# Refining a Minibinder Side Chain by Side Chain

The target is the pyridoxamine 5'-phosphate oxidase putative domain-containing protein from unclassified Candidatus Accumulibacter.

Target sequence: MDHASELVLDAAQIDFVCGGVSISAASCRADGLPSLMRAVGCRVAADRRTLNVLLAATPGAGVLDDVRQSGAVAVVFSQPSTHRTLQIKGRDARVVPPEAGDAELAARYRDAFVDELRPLGYPEHVIRTVLGWPADDLVVLQFTAHALFVQTPGPRAGEALAEGGVGGGAGSAGSGGAR

Starting binder, a 74-residue minibinder: MEELVEKLYKEVIEKYKDSEMLEFILIDRFWIYSIVLDFSKEEKKEFLNKLKEKSSEKGEERAIKILEEIEKLI

Here is the predicted structure of the unmutated complex.
Amino acid sequence: MDHASELVLDAAQIDFVCGGVSISAASCRADGLPSLMRAVGCRVAADRRTLNVLLAATPGAGVLDDVRQSGAVAVVFSQPSTHRTLQIKGRDARVVPPEAGDAELAARYRDAFVDELRPLGYPEHVIRTVLGWPADDLVVLQFTAHALFVQTPGPRAGEALAEGGVGGGAGSAGSGGAR
Amino acid sequence: MEELVEKLYKEVIEKYKDSEMLEFILIDRFWIYSIVLDFSKEEKKEFLNKLKEKSSEKGEERAIKILEEIEKLI
């Protein structure tokens, strides 16, 4: 998306990505499958376009290595109860140290994640095993939102949202087979 | 496709076959890989069908039922 320099998230999108939804970060390699890792939280900067996605450094080493090489990141946010899904891509991703408060943010995210899944009938202790990384192993993938896609299952899945400006919307678009 | 199917089978179906979380994790990982790889509807169907074939070869009945529910959403 060549026009992503003005892309900002609206308040509803910020609430969604900063909530207890499923978060997965992916990056690409020169060959083979993309690297993929579950994240443990997200915060959005005051500019509403800089994302900070928290993940554990040791199990996330593949994603971190790919980000360091390519700067490419795709983060998918999906609400388990509704399957509402938003994909945010960046091309300037960096690995940065956590800031003060990020351990608490990750803890709050784990609680919110439990709150998202418990109504679906899963026991809390089992849900917490999905996010069982130590809080002191955190790093941050920091990137500027370059493109937004609706990925909620249905006829609009893969539709690019309009970049830049206030209130822009994506037209109807089919998904491609390319990475 | 074979590499992806093998990867998801090992990371999810085999690993969580006795877990109460199998349904959530399988649905979640199926969609996330499909999204990240920019799969068309036809590619999602191929991915799903190959996962069902792999699961059938290994006798993973819970996984097959979950995959059948995912199929309704494609």
């Amino acid at each position: 998306m060549d026009h992503a320099s003005e892309l900002v998230l609206d308040a509803a999108q910020i609430d969604f990505v900063c909530g207890g939804v499923s978060i997965s970060a992916a990056s690409c390699r020169a060959d083979g499958l993309p690297s993929l890792m579950r994240a443990v939280g997200c915060r959005v900067a005051a500019d509403r376009r800089t994302l900070n996605v928290l993940l554990a450094a040791t199990p996330g080493a593949g994603v971190l290595d790919d980000v360091r090489q390519s700067g490419a990141v795709a983060v998918v946010f999906s609400q388990p109860s509704t399957h509402r899904t938003l994909q945010i891509k960046g091309r300037d991703a960096r690995v940065v140290p956590p800031e003060a408060g990020d351990a608490e943010l990750a803890a709050r995210y784990r609680d919110a994640f439990v709150d998202e899944l418990r109504p679906l009938g899963y026991p809390e202790h089992v849900i917490r095993t999905v996010l069982g990384w130590p809080a002191d192993d955190l790093v941050v993938l920091q990137f500027t939102a370059h493109a937004l896609f609706v990925q909620t299952p249905g006829p609009r899945a893969g539709e690019a949202l309009a970049e830049g400006g206030v209130g822009g919307g994506a037209g109807s678009a089919g998904s491609g087979g390319a990475r | 496709m074979e590499e992806l199917v093998e990867k998801l089978y090992k990371e999810v179906i085999e690993k969580y076959k006795d877990s109460e979380m199998l349904e959530f994790i399988l649905i979640d990982r199926f969609w996330i890989y499909s999204i990240v790889l920019d799969f068309s509807k036809e590619e999602k169907k191929e991915f799903l069908n190959k996962l069902k074939e792999k699961s059938s070869e290994k006798g993973e009945e819970r996984a097959i039922k979950i995959l059948e529910e995912i199929e309704k959403l494609i």

Every structure and every binding outcome described here is computed; none has been measured.

## Trial 1: M21W + D28S + D38N

Two of these substitutions fall in the binder's helix 2. Met21 lies against the target's Tyr122, Val126, Ile127 and Val130, while Asp28 hydrogen-bonds to the target's Ser22 and forms a salt bridge with its Arg38. The third, Asp38, sits in a loop and only grazes the target's Ser175.

The trio is predicted to be strongly deleterious, so the starting design remains the best design so far. The model gives no trustworthy placement for the new side chains. One likely factor is charge: neither serine nor asparagine can replace an aspartate's negative charge, and Asp28 was paired with an arginine. The trial cannot separate the three effects.

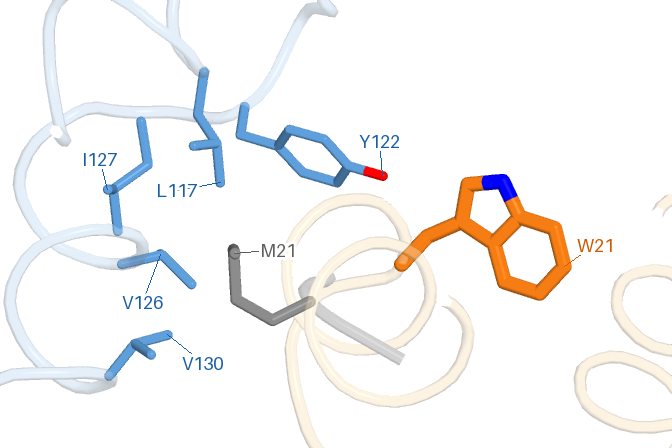
Close-up of M21W near the target's Leu117, Tyr122, Val126, Ile127 and Val130, with the old side chain gray, the new one orange and the target blue. Dashes in these pictures mark polar contacts in a single prediction; a bond that most other predictions lack is treated as absent in the text.

## Trial 2: M21F + F24E + L73Q

Met21 is substituted again, now alongside Phe24, one turn further along helix 2. Phe24 touches the target's Pro80, Phe113, Leu117 and Tyr122, and its backbone hydrogen-bonds to Tyr122. Leu73, in helix 4, makes only slight contact with the target's His83 and Pro153.

This version ranks worse, and the best design so far is unchanged. The binder's Phe21 reaches the target's Val126, Thr129 and Val130, but no longer Tyr122 or Ile127. Glu24 gains a salt bridge with the target's Arg38, yet gives up the whole nonpolar patch that Phe24 covered. That loss may outweigh the new charge pair, though the edits were made together.

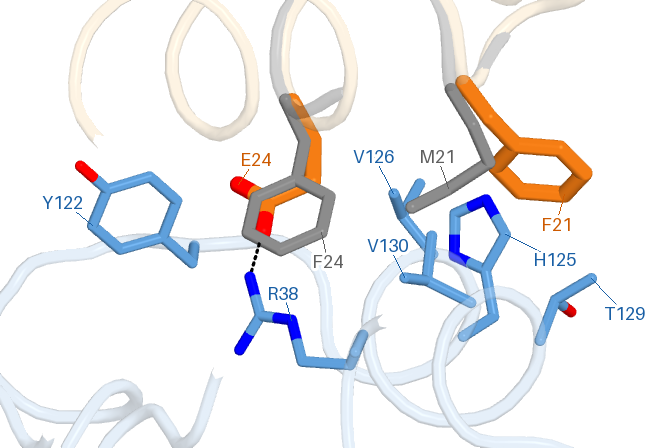
Close-up of F24E and M21F, with the target's Arg38, Tyr122, His125, Val126, Thr129 and Val130.

## Trial 3: D28M + W31L + I35F

All three positions are in helix 2. Asp28 holds its polar links to the target's Ser22 and Arg38, Trp31 rests on Pro153, and Ile35 meets Val76, Gln87 and Gln151.

The set is inferior by the computed score and is not carried forward. The binder's pose shifts. Met28 merely skims the target's Val76, and Leu31 has only a faint contact with Gln87. Phe35 moves to Ala74, Gln87, Ile88 and Lys89, with a backbone hydrogen bond to Lys89. A plausible cost is at position 28, where an uncharged methionine cannot pair with the target's Arg38.

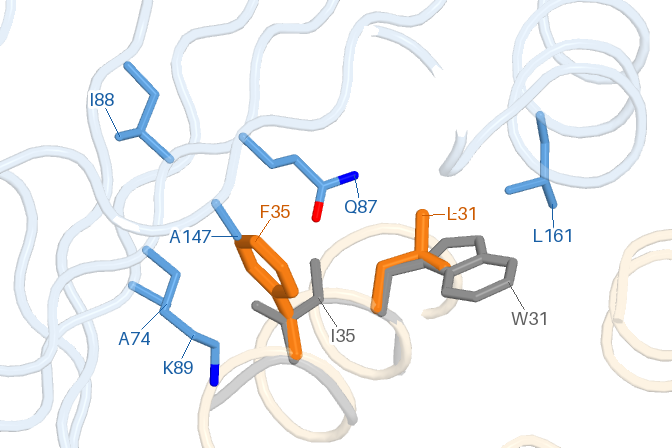
Close-up of I35F and W31L, with the target's Ala74, Gln87, Ile88, Lys89, Ala147 and Leu161.

## Trial 4: E20D + I32T + D38E

Glu20, in the loop before helix 2, touches the target's Pro123 and Val126. Ile32, in helix 2, covers Ser24, Leu36 and Val76. Asp38 still has only its weak contact with Ser175.

Together these substitutions are expected to enhance affinity, and the result becomes the best design so far. Asp20 keeps Pro123 but loses Val126, and Thr32 keeps Leu36 and Val76 but loses Ser24. Glu38 forms a salt bridge with the target's Lys89. Glutamate is one carbon longer than aspartate, which may help it reach that lysine; the trial does not show how much each edit contributes.

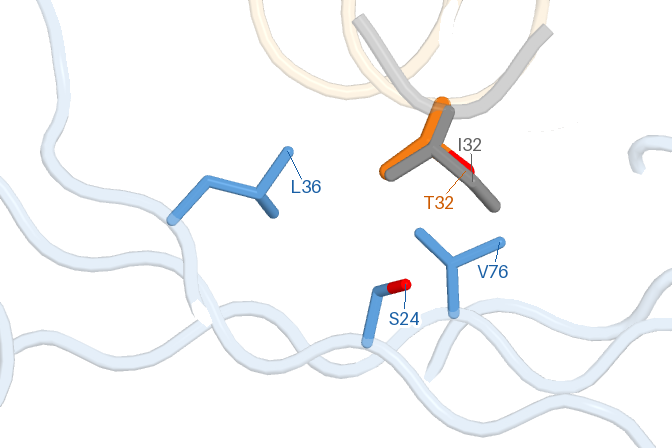
Close-up of I32T, with the target's Ser24, Leu36 and Val76.

## Trial 5: D20E

This single substitution puts glutamate back at position 20, leaving Thr32 and Glu38 in place. The current Asp20 touches only the target's Pro123.

D20E is predicted to be beneficial, and it is carried forward. Glu20 again meets both Pro123 and Val126. The longer side chain probably accounts for the wider contact. Because nothing else changes, this preference for glutamate over aspartate can be credited to position 20 itself.

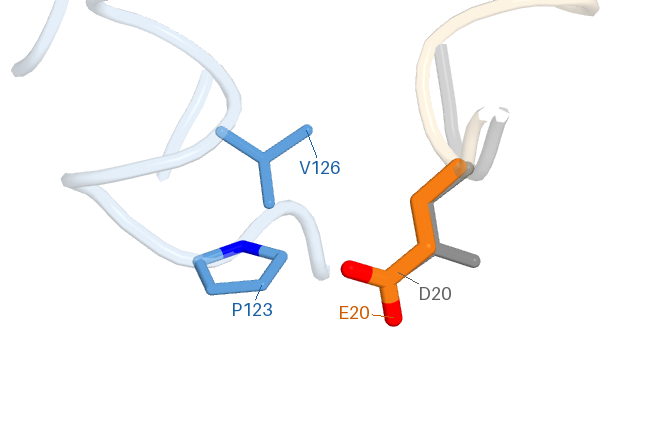
Close-up of D20E, with the target's Pro123 and Val126.

## Trial 6: I27E

Ile27, in helix 2, has only marginal contact with the target's His83. The substitution exchanges a nonpolar side chain for a negatively charged one.

It is predicted to be neutral, so the best design so far stays as it was. Glu27 has the same marginal contact with His83. With so little interface at stake, a change of polarity here may simply have little to disturb.

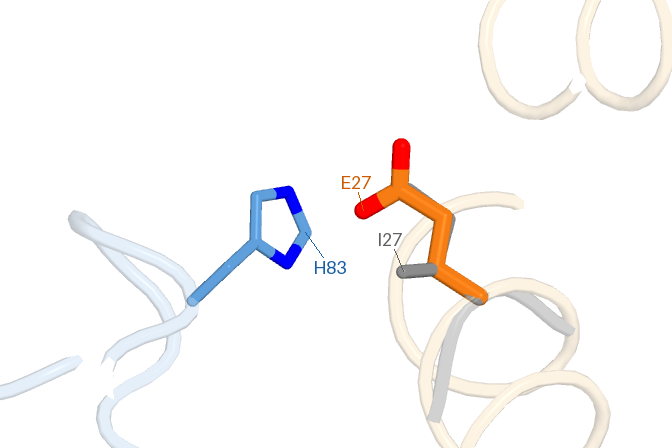
Close-up of I27E, with the target's His83.

## Trial 7: M21L + F24S + I35V

Three nonpolar residues of helix 2 become smaller. Met21 covers the target's Tyr122, Val126, Ile127 and Val130. Phe24 now touches Arg38 as well as Pro80, Phe113, Leu117 and Tyr122. Ile35 contacts Val76, Gln87 and Gln151.

The combination ranks far worse in the predictions and is set aside. Leu21 retains only Val126 and Val130, and Ser24 only Tyr122, whereas Val35 keeps every contact that Ile35 had. The pose also moves. Serine is small and polar, so it probably cannot fill the space of a phenylalanine ring, but the drop belongs to the set as a whole.

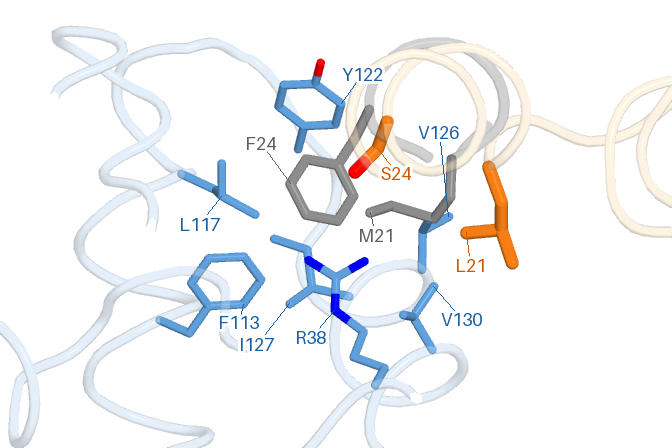
Close-up of F24S and M21L, with the target's Arg38, Phe113, Leu117, Tyr122, Val126, Ile127 and Val130.

## Trial 8: E3A + E23V + V36A

Glu3, in helix 1, lies against the target's Leu33. Glu23, in helix 2, only brushes Tyr122. Val36, further along that helix, contacts Ala26 and Pro34.

The trio is predicted to be markedly harmful, and the best design so far stands. The new side chains have no reliable modelled position, so contacts cannot explain the result. Alanine's smaller size at position 36 may leave less nonpolar surface for the target, but that is only one possibility among three edits.

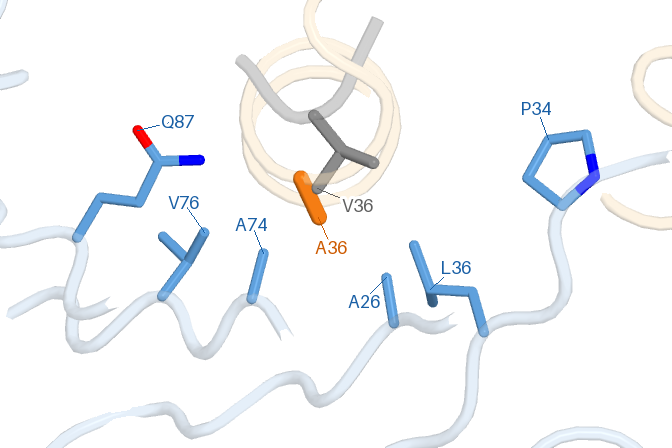
Close-up of V36A, with the target's Ala26, Pro34, Leu36, Ala74, Val76 and Gln87.

## Trial 9: V36F + L73F + I74L

Val36 is replaced again, this time by a much larger residue. Leu73 has its slight contacts with the target's His83 and Pro153, and Ile74, at the chain's end, has no lasting contact.

This version is expected to reduce affinity by a large margin and is dropped. Phe36 spreads over the target's Ser24, Ala26, Leu36, Ala74 and Val76 but leaves Pro34, while the binder's Thr32 loses Val76. Phe73 has faint contacts with Pro153 and Gly154, and Leu74 remains uninvolved. The bulky ring may crowd its neighbors, so more contacts at one position need not mean a better interface.

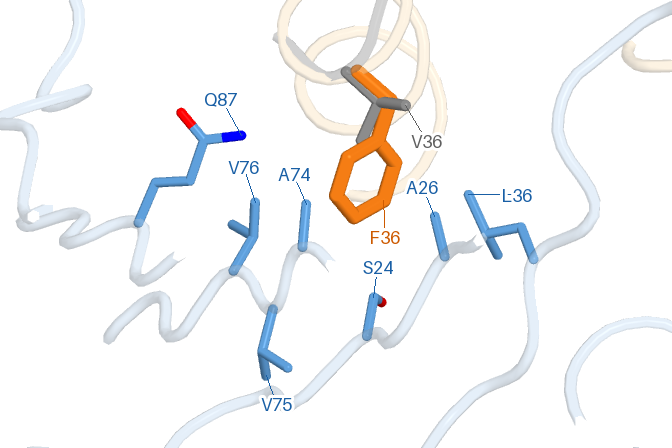
Close-up of V36F, with the target's Ser24, Ala26, Leu36, Ala74, Val75, Val76 and Gln87.

## Trial 10: E3K + M21F + W31F

Glu3 touches the target's Leu33, Met21 covers Tyr122, Val126, Ile127 and Val130, and Trp31 rests on Pro153.

The predicted ranking falls sharply, and nothing is carried forward. Lys3 still reaches Leu33. Phe21 again trades Tyr122 and Ile127 for Thr129, and Phe31 has no stable contact. As the pose shifts, the binder's Phe24 leaves Pro80 for Ile127 and Val130. Phenylalanine is smaller than tryptophan, which may explain the lost contact at 31, but not necessarily the whole decline.

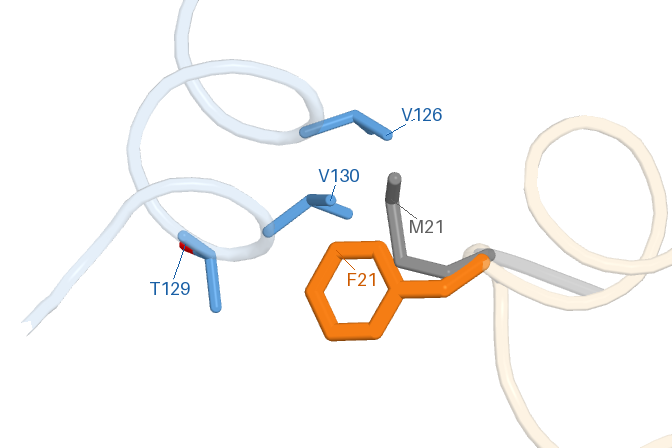
Close-up of M21F, with the target's Val126, Thr129 and Val130.

## Trial 11: E38G

This trial tests the loop position alone. Glu38 has a salt bridge with the target's Lys89, and glycine has no side chain with which to make one.

The substitution is predicted to be deleterious, so Glu38 stays. Gly38 has no lasting target contact. Elsewhere, Met21 loses Tyr122 and Ile127, and Glu20 exchanges Pro123 for a hydrogen bond to His125. Loss of the charge pair is the simplest explanation.

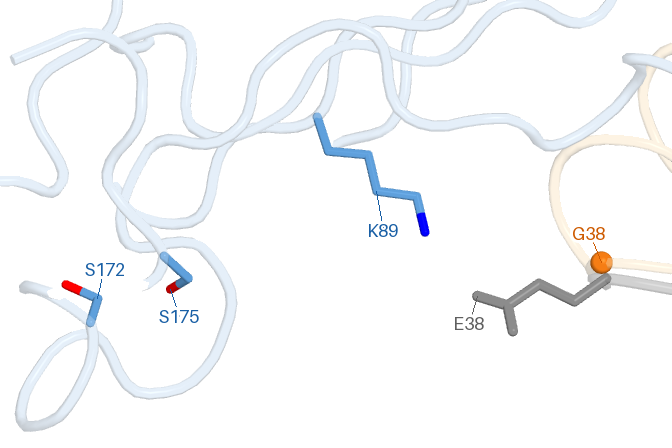
Close-up of E38G, with the target's Lys89, Ser172 and Ser175.

## Trial 12: V36I

Val36 contacts the target's Ala26 and Pro34. Isoleucine is also nonpolar and only one carbon larger.

The two versions are predicted to be about equal, and valine is retained. Ile36 keeps both contacts and adds Val76. The similar chemistry probably explains why the exchange is tolerated, though the extra contact brings no predicted gain.

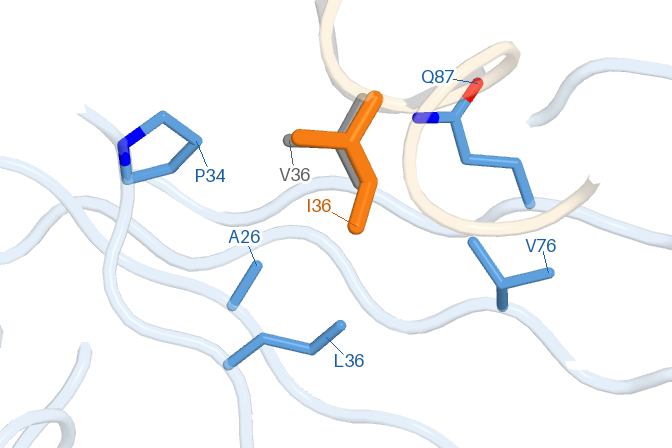
Close-up of V36I, with the target's Ala26, Pro34, Leu36, Val76 and Gln87.

## Trial 13: M21F + I35T + E38A

Met21 covers its four-residue patch, Ile35 touches the target's Val76, Gln87 and Gln151, and Glu38 pairs with Lys89.

The combination is far inferior by the computed score and is not kept. Phe21 once more loses Tyr122 and Ile127, Thr35 loses Gln87, and Ala38 makes no durable contact. The binder's Phe24 also loses Pro80 and Leu117 as the pose shifts. Removing the charge of Glu38 likely contributes, but the share of each edit is unknown.

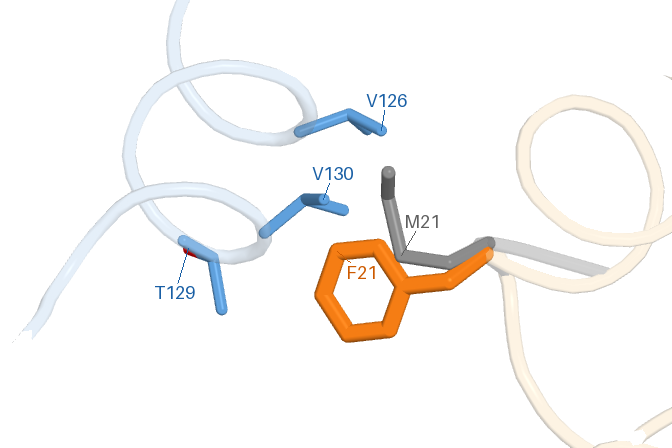
Close-up of M21F, with the target's Val126, Thr129 and Val130.

## Trial 14: F24Y + E38S + L73G

Phe24 touches the target's Arg38, Pro80, Phe113, Leu117 and Tyr122, and Glu38 pairs with Lys89. Leu73 has only slight contacts.

The set is predicted to be harmful, and the best design so far is unchanged. Tyr24 gains a hydrogen bond to Arg38 and touches Phe113, Tyr122, Ile127 and Val130, but loses Pro80 and Leu117. Neither Ser38 nor Gly73 holds a lasting contact. Uncharged Ser38 cannot keep the salt bridge, a likely part of the cost.

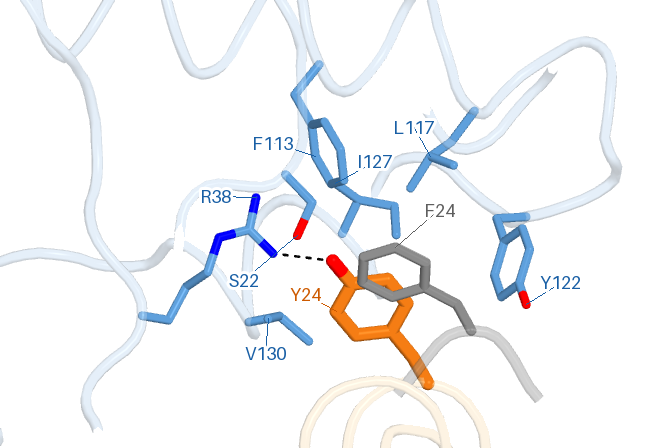
Close-up of F24Y, with the target's Ser22, Arg38, Phe113, Leu117, Tyr122, Ile127 and Val130.

## Trial 15: K15P + E23P + I25L

Lys15, in a loop, has no stable target contact. In helix 2, Glu23 only brushes the target's Tyr122, and Ile25 has a similarly weak contact with Val130.

This set ranks better in the predictions and becomes the best design so far. Pro15 remains clear of the target and Pro23 still only brushes Tyr122, but Leu25 now sits firmly against Val130. That nonpolar pairing may help; the prolines' contributions cannot be read from the contacts.

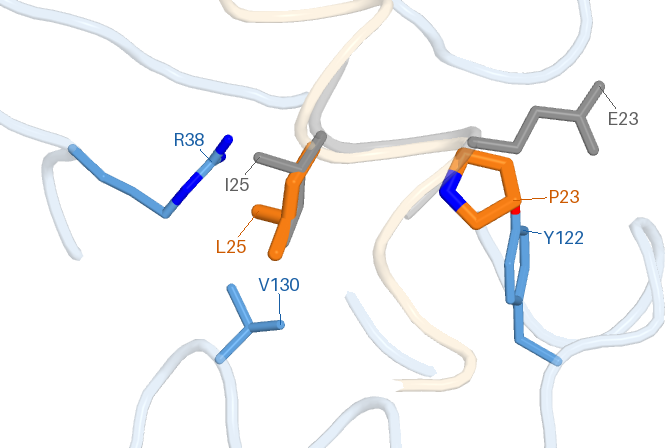
Close-up of I25L and E23P, with the target's Arg38, Tyr122 and Val130.

## Trial 16: S19N + I27E + E38G

Ser19, in a loop, has slight contact with the target's Val126, and Ile27 has the same with His83. Glu38 pairs with Lys89 and also touches Gly174.

The result is predicted to be neutral overall, so the best design so far is kept. Asn19 behaves like Ser19. Glu27 now hydrogen-bonds to His83, while Gly38 loses its target contacts. The polar gain at 27 may offset the loss at 38, though the trial does not prove it.

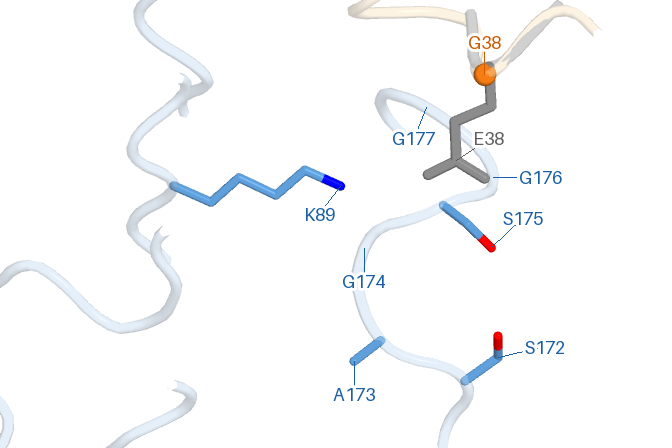
Close-up of E38G, with the target's Lys89, Ser172, Ala173, Gly174, Ser175, Gly176 and Gly177.

## The best design

The best design overall is the one from trial 15. It differs from the start by K15P, E23P, I25L, I32T and D38E, and is predicted to rank far better.

Final sequence: MEELVEKLYKEVIEPYKDSEMLPFLLIDRFWTYSIVLEFSKEEKKEFLNKLKEKSSEKGEERAIKILEEIEKLI

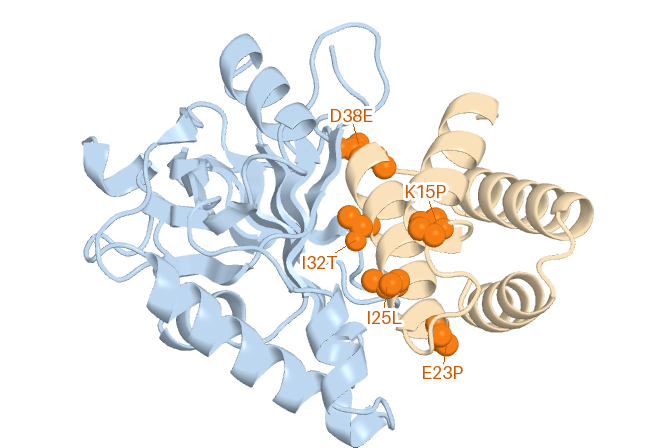
The whole final complex, with the target pale blue, the binder pale orange and the side chains that differ from the start shown as orange spheres.

## What this target wants from a binder

The predictions favor a helix 2 with a nonpolar face and a few well-placed charges. Met21 and Phe24 cover the target's patch around Tyr122, Phe113 and Val130. Every set that replaced either one ranks worse, so keeping both is the cautious choice, although neither was tested alone. Leu25 belongs to a favorable set and adds contact with Val130.

Position 36 suits a mid-sized nonpolar residue: valine and isoleucine are predicted to be equivalent, while alanine and phenylalanine appear only in much poorer sets. At 35, isoleucine is the safe choice, since phenylalanine, valine and threonine all occur in unfavorable combinations. Thr32 came in with a favorable set, so a nonpolar residue is not essential there.

For charge, Asp28 answers the target's Arg38, and both sets that removed it rank worse. Glu38 answers Lys89; losing it alone is predicted to hurt, though one combination without it holds level. Glu20 is favored over aspartate in a direct comparison. Position 27, at the margin, accepts either isoleucine or glutamate.

What to avoid, then, is giving up nonpolar cover near Tyr122, removing negative charges that face the target's Arg38 and Lys89, and assuming that a larger side chain or an added contact must improve predicted binding.